The target is a GAF domain-containing protein from Kwoniella.

Target sequence: MAQAPPTQISRPDVSAPNPPVFDDIAQKSKEAFDYVDLTILQWIDERHALKRIYSTAPENYPVGGEKIMTKGAPWPETVVKRHEPYASYDTEELQATYVDTPYLTAMGVHQCICVPIFDKSGNTVAALNFLGAKDQWDQSIIPGMQELAKAQGTDAFNRFIASR

Starting minibinder sequence: SAAEENERIMQIIKQILQNILKKLQKLLADDDVSEDDKAEFREMVEEAQEALQELEDDNVDAAALLQKVLQQFSPLMA

Computed backbone of the complex, before any changes:
């Protein structure tokens, strides 16, 4: 590994700015999918963790911090190991995955679709995390989300890494 | 009404904090999680319990507490 992981989970700085390299993919995604909110999550393989690196709602979902994933958790098994989207299409599915579902539903979010961003070798390095309204999407939206992640996500993520 | 909205937000906070405590219990029991990370999770348990106590205050600003909880526990959020 190129660098040792931190010894403690990092917490976000609510004032941390969005990286502008993701502004275009966020705008294009809004035009295509009309999400309620978008976050972009970096996969930190050496810590088995996710880190939020972009947020359209930074007041409540700030950039930064690490979400440590338990081994065998459904999200990394699906998105990282199988290279597949992870989707929650209703409140019960959200509640099974996200501790903040009571807030999400109160603000009108009832769906969450997470699609991987791959590096050139096909490994998951990040993900687009789309928050949607009730009954907004079904499985038919997934190929378009995957195509946008492929067409723009990998390049945007590489620019993000280069600019750190 | 304002009182009804404040009570609704307090129930949202309570539910989120209960979910957070369940998640932290799983992380603290996970042998693959480092002891340094577990120390931080134990601190988060104390913070979640303190936030639950703040809900007992008759004068709590529930909207402000919700935002604080979402920010403070952001590593566990969607």
């Amino acid at each position: 590994m190129a660098q040792a992981p931190p010894t403690q989970i990092s917490r976000p700085d609510v004032s941390a700015p969005n990286p502008p390299v993701f502004d275009d993919i966020a705008q294009k995604s809004k035009e295509a999918f009309d999400y309620v909110d978008l976050t972009i999550l970096q996969w930190i393989d050496e810590r088995h963790a996710l880190k939020r690196i972009y947020s359209t709602a930074p007041e409540n979902y700030p950039v930064g911090g690490e979400k440590i994933m338990t081994k065998g958790a459904p999200w990394p098994e699906t998105v990282v190991k199988r290279h597949e989207p992870y989707a929650s299409y209703d409140t019960e599915e959200l509640q099974a995955t996200y501790v903040d579902t009571p807030y999400l539903t109160a603000m009108g979010v009832h769906q969450c679709i997470c699609v991987p961003i791959f590096d050139k070798s096909g490994n998951t390095v990040a993900a687009l995390n789309f928050l949607g309204a009730k009954d907004q999407w079904d499985q038919s939206i997934i190929p378009g989300m995957q195509e946008l992640a492929k067409a723009q996500g990998t390049d945007a993520f590489n620019r993000f890494i280069a600019s750190r | 009404s304002a009182a009804e909205e404040n009570e609704r937000i307090m129930q949202i906070i309570k539910q989120i904090l209960q979910n957070i405590l369940k998640k932290l219990q799983k992380l603290l029991a996970d042998d693959d999680v480092s002891e340094d990370d577990k120390a931080e999770f134990r601190e988060m348990v104390e913070e979640a319990q303190e936030a639950l106590q703040e809900l007992e205050d008759d004068n709590v600003d529930a909207a402000a507490l919700l935002q604080k909880v979402l920010q403070q526990f952001s590593p566990l959020m969607a």

All structures and binding outcomes here are computed predictions, with no experiments behind them.

Would D32S, in a binder loop, make the binder better?

Prediction: Probably not; it looks unchanged. D32 only grazes target K71, and serine makes no lasting contact, so there seems little to lose. The starting sequence remains the working design, the best so far, on which each variant is built.

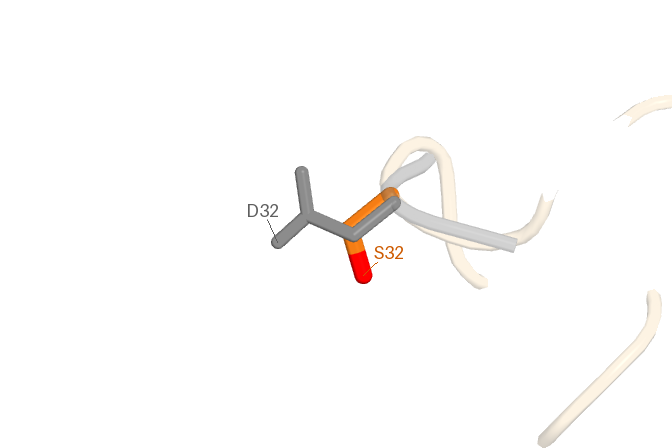
D32S, with the old binder overlaid on the new pose and no target residue near enough to draw; close-ups show old side chains in gray, new ones in orange and target residues in blue. In every panel, a dashed line is a polar contact in that particular model; a bond that most other predictions lack is treated as absent in the text.

Does E47A, in binder helix 2, reduce binding to the target?

Prediction: No, binding holds. Alanine gives up a salt bridge to target R11, and binder M44 also loses contact with that arginine. Both interactions appear dispensable.

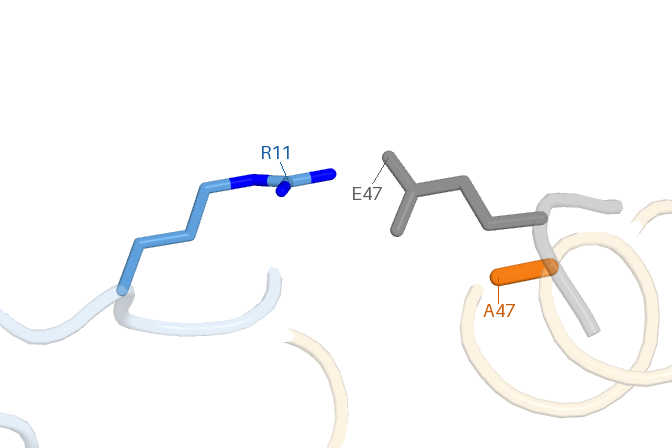
E47A with target R11.

Does K23R, in binder helix 1, weaken binding?

Prediction: No, binding looks unaffected. Both side chains rest against target V99. Arginine adds a hydrogen bond to the target's T97 backbone but brings its positive charge near target K67, so the effects may cancel.

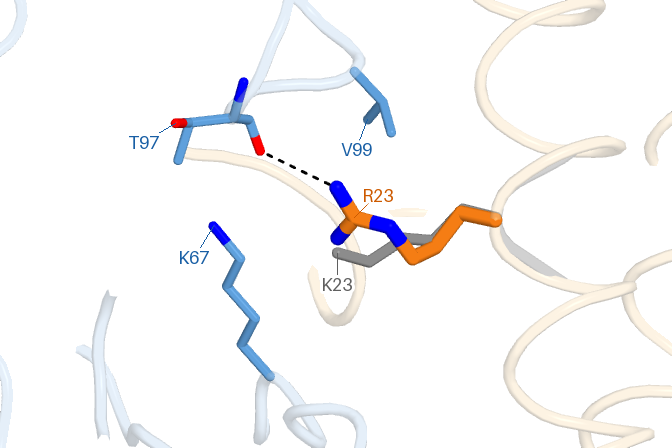
K23R with target K67, T97 and V99.

Should I prioritize F41Y, in helix 2, when choosing which binders to make?

Prediction: No particular reason; modelled binding is unchanged. Phenylalanine lies against target I9 and I68, while the more polar tyrosine keeps only I9. Contacts elsewhere come and go, including the loss of a salt bridge from binder D37 to target R47.

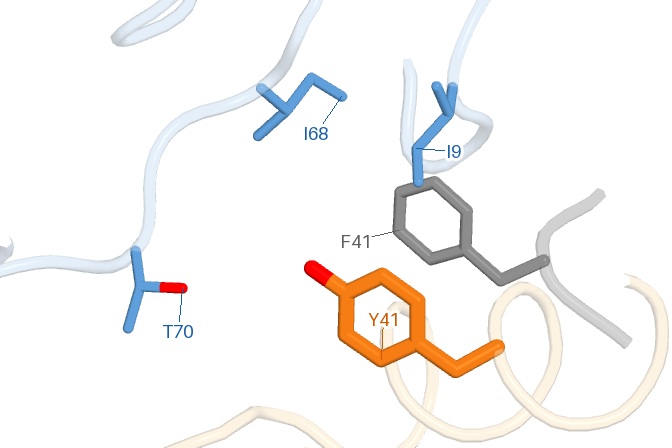
F41Y with target I9, I68 and T70.

Does S74P, in binder helix 3, compromise binding relative to the working design?

Prediction: Yes, it is expected to compromise it severely. Serine sits against target P12 and P62 and hydrogen-bonds to R52, whereas proline merely brushes target E66 and K67. Losing the hydroxyl probably hurts, and proline's ring may also strain the helix.

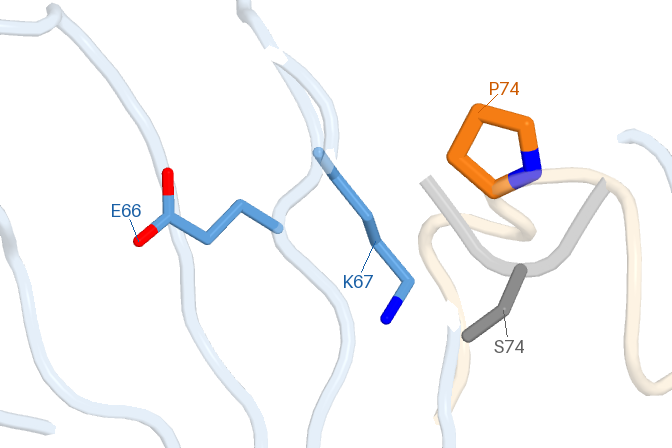
S74P with target E66 and K67, the old binder overlaid on the new pose.

Would A78G, at the C-terminus, make the binder better?

Prediction: Probably not; it looks worse. Alanine touches target Y98, and its backbone hydrogen-bonds to target R52 and D100. Glycine keeps only the D100 bond. Removing the methyl group probably costs packing and loosens the end of the chain.

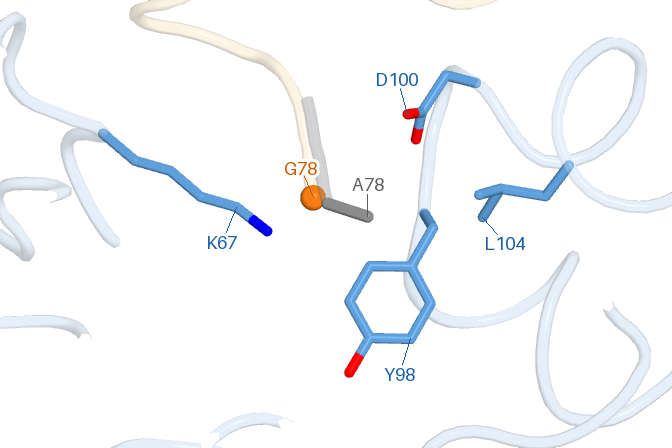
A78G with target K67, Y98, D100 and L104.

Does E43K, in binder helix 2, reduce binding to the target?

Prediction: No, computed binding holds. Glutamate has no stable partner on the target, and lysine only skims target Q8. The charge reversal is probably tolerated because this position is peripheral.

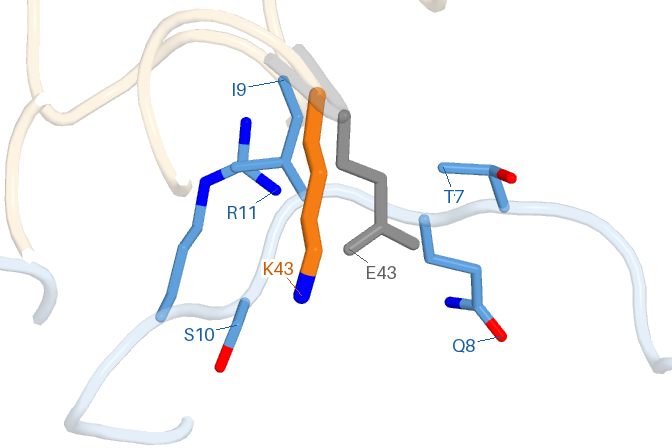
E43K with target T7, Q8, I9, S10 and R11.

Does D36A, in binder helix 2, weaken binding?

Prediction: No, binding looks unaffected. Aspartate leans on target T7, while alanine has no consistent contact. This touch near the target's N-terminus seems to contribute little.

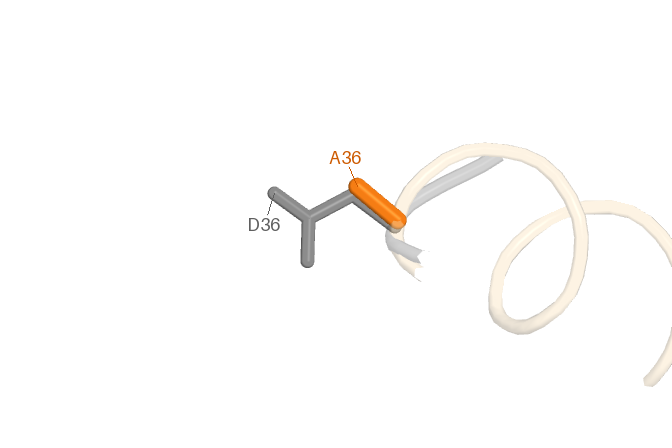
D36A, with the old binder overlaid on the new pose and no target residue close enough to show.

Should I prioritize I16R, in binder helix 1?

Prediction: No, deprioritize it; predicted binding falls sharply. Isoleucine fits against target D100, P102 and Y103. The variant cannot be placed reliably on the target, so its contacts are unknown. A long, charged side chain probably suits this largely nonpolar patch poorly, even with an aspartate nearby.

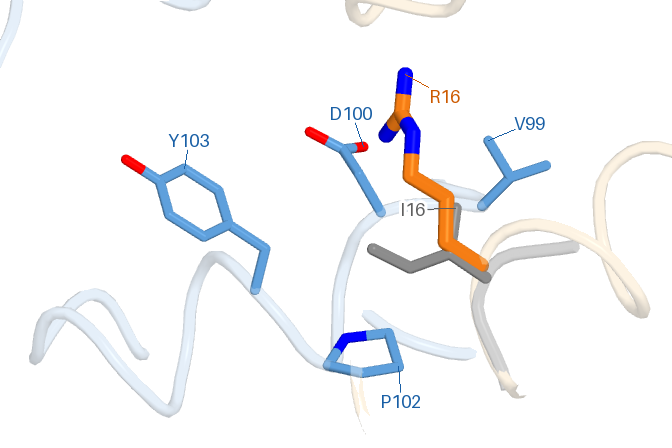
I16R overlaid on the earlier design's pose, with target V99, D100, P102 and Y103.

Does Q15Y, in binder helix 1, compromise binding relative to the working design?

Prediction: Yes, modelled binding suffers. Glutamine and tyrosine both lie against target P102, so the aromatic ring brings no new partner. The contacts do not explain the decline.

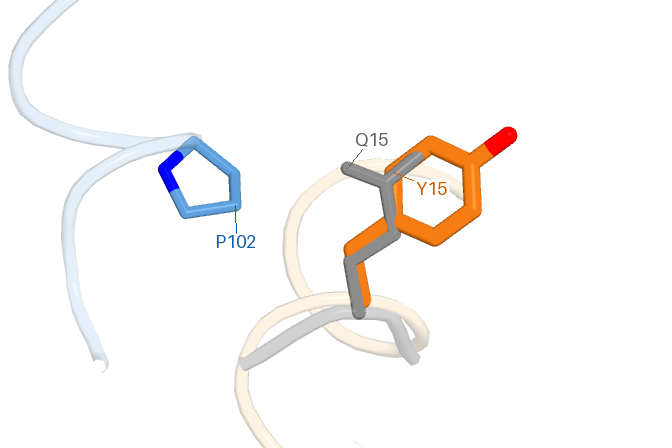
Q15Y with target P102.

Would R8Q, in helix 1, make the binder better?

Prediction: Probably not; it looks unchanged. Arginine only just reaches target A106, and the shorter, neutral glutamine makes no persistent contact. A positive charge appears unnecessary here.

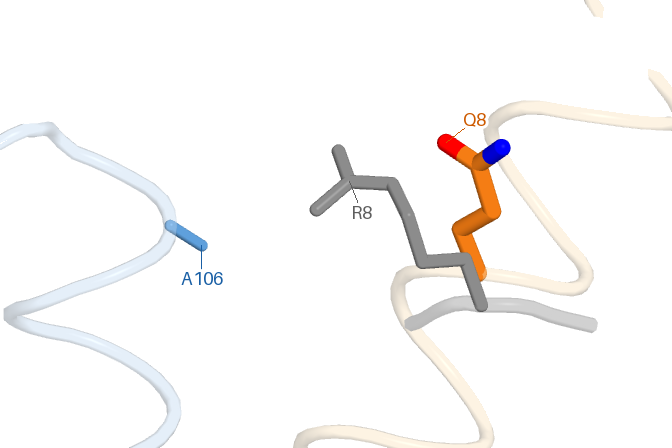
R8Q with target A106.

Does S74D, in binder helix 3, reduce binding to the target?

Prediction: No, it increases predicted binding. Aspartate keeps serine's contact with target P12 and loses P62. The hydrogen bond to target R52 gives way to salt bridges with both R52 and K67, and the binder backbone here also bonds to K67. A negative charge plausibly suits these two basic neighbours, outweighing a few contacts lost elsewhere. Binder V33 also meets target T70. S74D is carried into the working design.

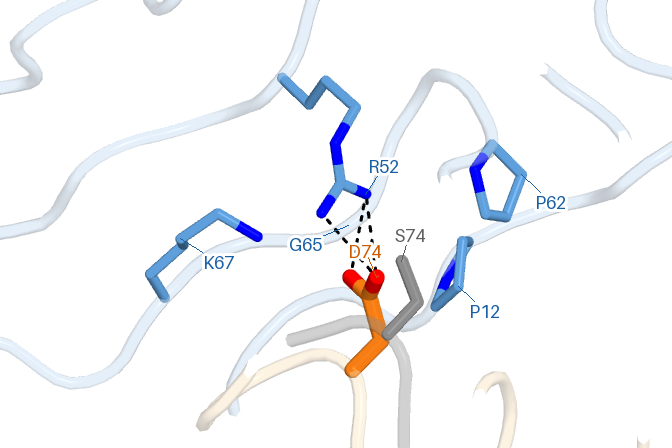
S74D with target P12, R52, P62, G65 and K67.

Does Q15V, in binder helix 1, weaken binding?

Prediction: Yes, it is expected to. Valine still touches target P102, though binder V33 loses target T70. As with tyrosine, the local contacts offer no clear cause. Glutamine's flexibility or its greater tendency to form a helix may matter.

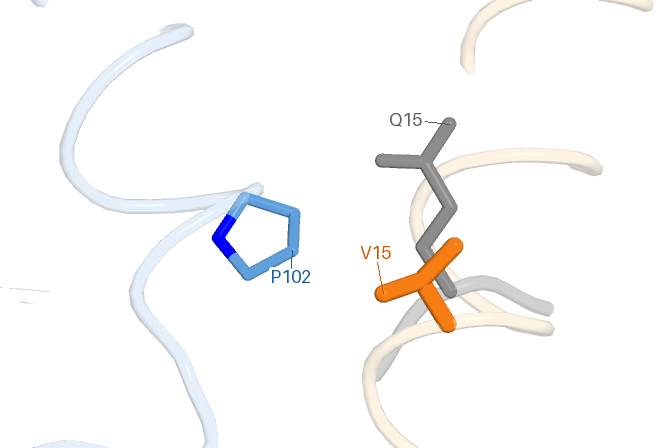
Q15V with target P102.

Should I prioritize I20F, in binder helix 1?

Prediction: No, deprioritize it; computed binding drops steeply. Isoleucine rests on target V99, but phenylalanine finds no lasting contact and the binder shifts. Other interactions go too, including the hydrogen bond from binder N19 to target Q95. The ring is probably too bulky for this space.

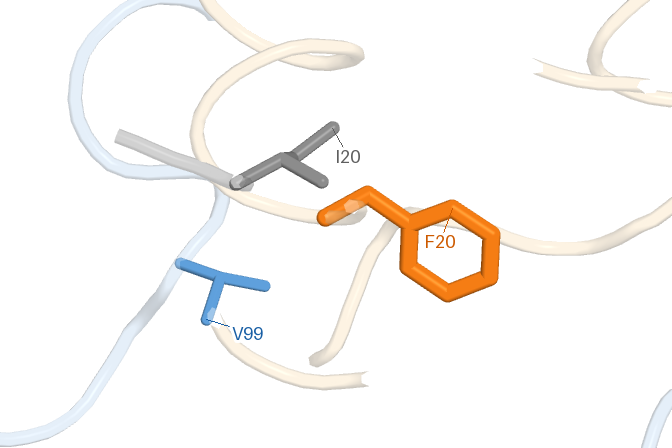
I20F with target V99.

Does P75V, in binder helix 3, compromise binding relative to the working design?

Prediction: Yes, the predicted loss is large. Proline nestles against target R11 and I68 and makes a backbone-to-backbone hydrogen bond with I68. Valine contacts only target I9, and binder E40 loses its salt bridge to target R11. Proline's rigid geometry may be what aligns the binder with the target backbone.

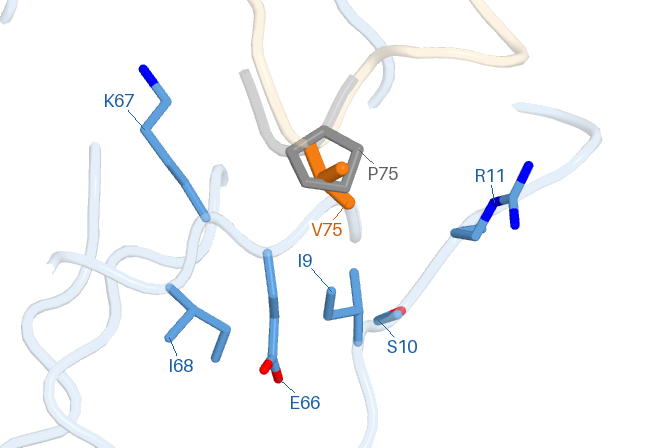
P75V with target I9, S10, R11, E66, K67 and I68.

Would A78Y, at the C-terminus, make the binder better?

Prediction: Probably, yes. Tyrosine retains alanine's contact with target Y98 and its backbone hydrogen bonds to target R52, K67 and D100. It adds packing against target T39, Y61, L104, C112, N129 and L131, plus hydrogen bonds to target D37, T39 and the N129 backbone. The ring appears to fill a pocket that alanine leaves mostly empty, with polar partners for its hydroxyl. That reading also fits the decline with glycine. A78Y joins S74D in the working design.

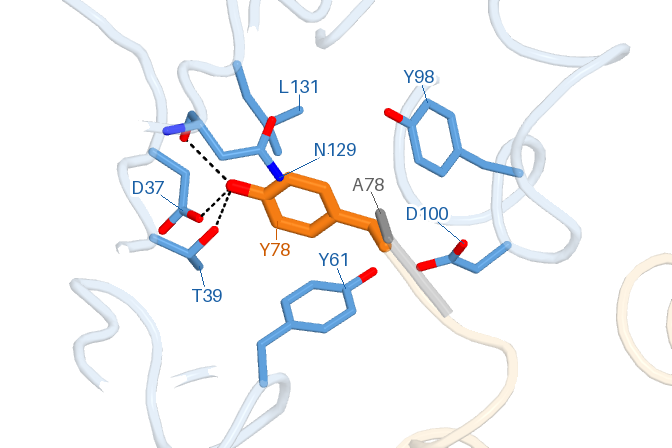
A78Y with target D37, T39, Y61, Y98, D100, N129 and L131.

Does M77F, in the binder's C-terminal loop, reduce binding to the target?

Prediction: Yes, it reduces modelled binding. Both residues contact target Y61, V99 and D100, but phenylalanine loses the backbone hydrogen bond to target K67. Binder Q67 and Q71 also lose their bonds to the target's E59 backbone. Flexible methionine may fit where a rigid ring disturbs its neighbours.

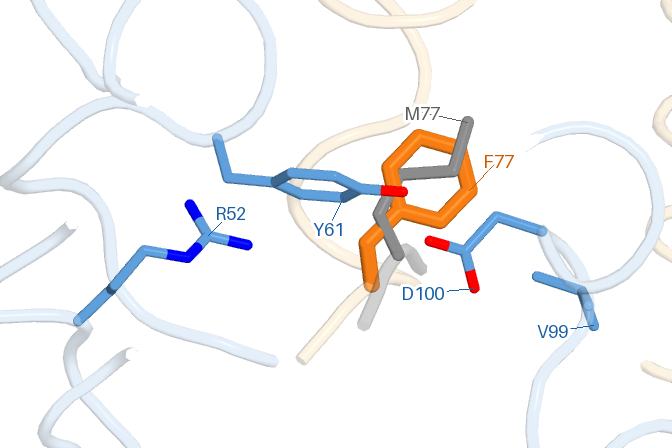
M77F with target R52, Y61, V99 and D100.

Does D37H, in binder helix 2, weaken binding?

Prediction: No, binding looks unaffected. Binder D37 has no stable target contact in the working design, while histidine reaches target I68. Binder E40 gains contacts with target Q8 and I9, and binder E47 loses its salt bridge to target R11. The exchange seems to bring no net benefit, and the substitution is not kept.

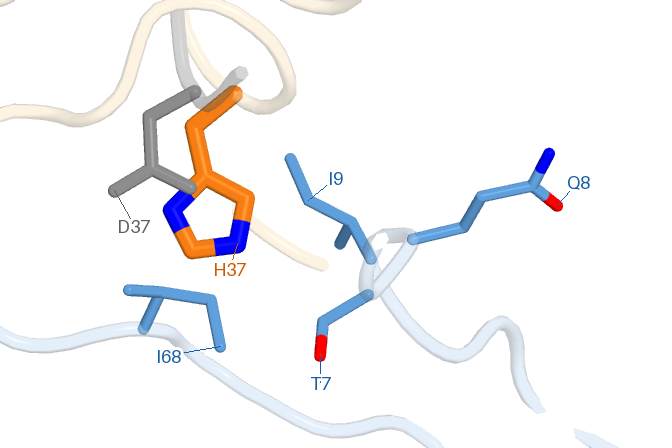
D37H with target T7, Q8, I9 and I68.

The best design overall carries S74D and A78Y. It has a confidently modelled interface and is predicted to bind far better than the starting design.

Final sequence: SAAEENERIMQIIKQILQNILKKLQKLLADDDVSEDDKAEFREMVEEAQEALQELEDDNVDAAALLQKVLQQFDPLMY

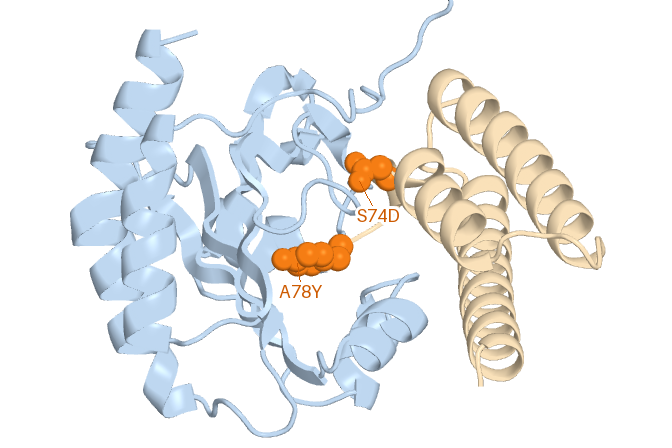
The final complex, with the target in pale blue, the binder in pale orange and the substituted side chains D74 and Y78 as orange spheres.

The predictions favor a binder anchored by its C-terminal end. Position 74 does best with aspartate, whose salt bridge to target R52 persists in the final design. Position 78 does best with tyrosine, offering a ring to the pocket around target Y61, Y98 and L131 and a hydroxyl to target D37 and T39. Between them, proline is favored at 75, against target I68, and flexible methionine at 77. Binder helix 1 covers target V99 through Y103, where the preferred residues are nonpolar isoleucines at 16 and 20 and glutamine at 15.

Binder positions 8, 23, 32, 36, 37, 41, 43 and 47 tolerate the substitutions tried, without predicted gain. The predictions argue most strongly against arginine at 16, phenylalanine at 20, proline at 74 and valine at 75. They also disfavor tyrosine or valine at 15, phenylalanine at 77 and glycine at 78.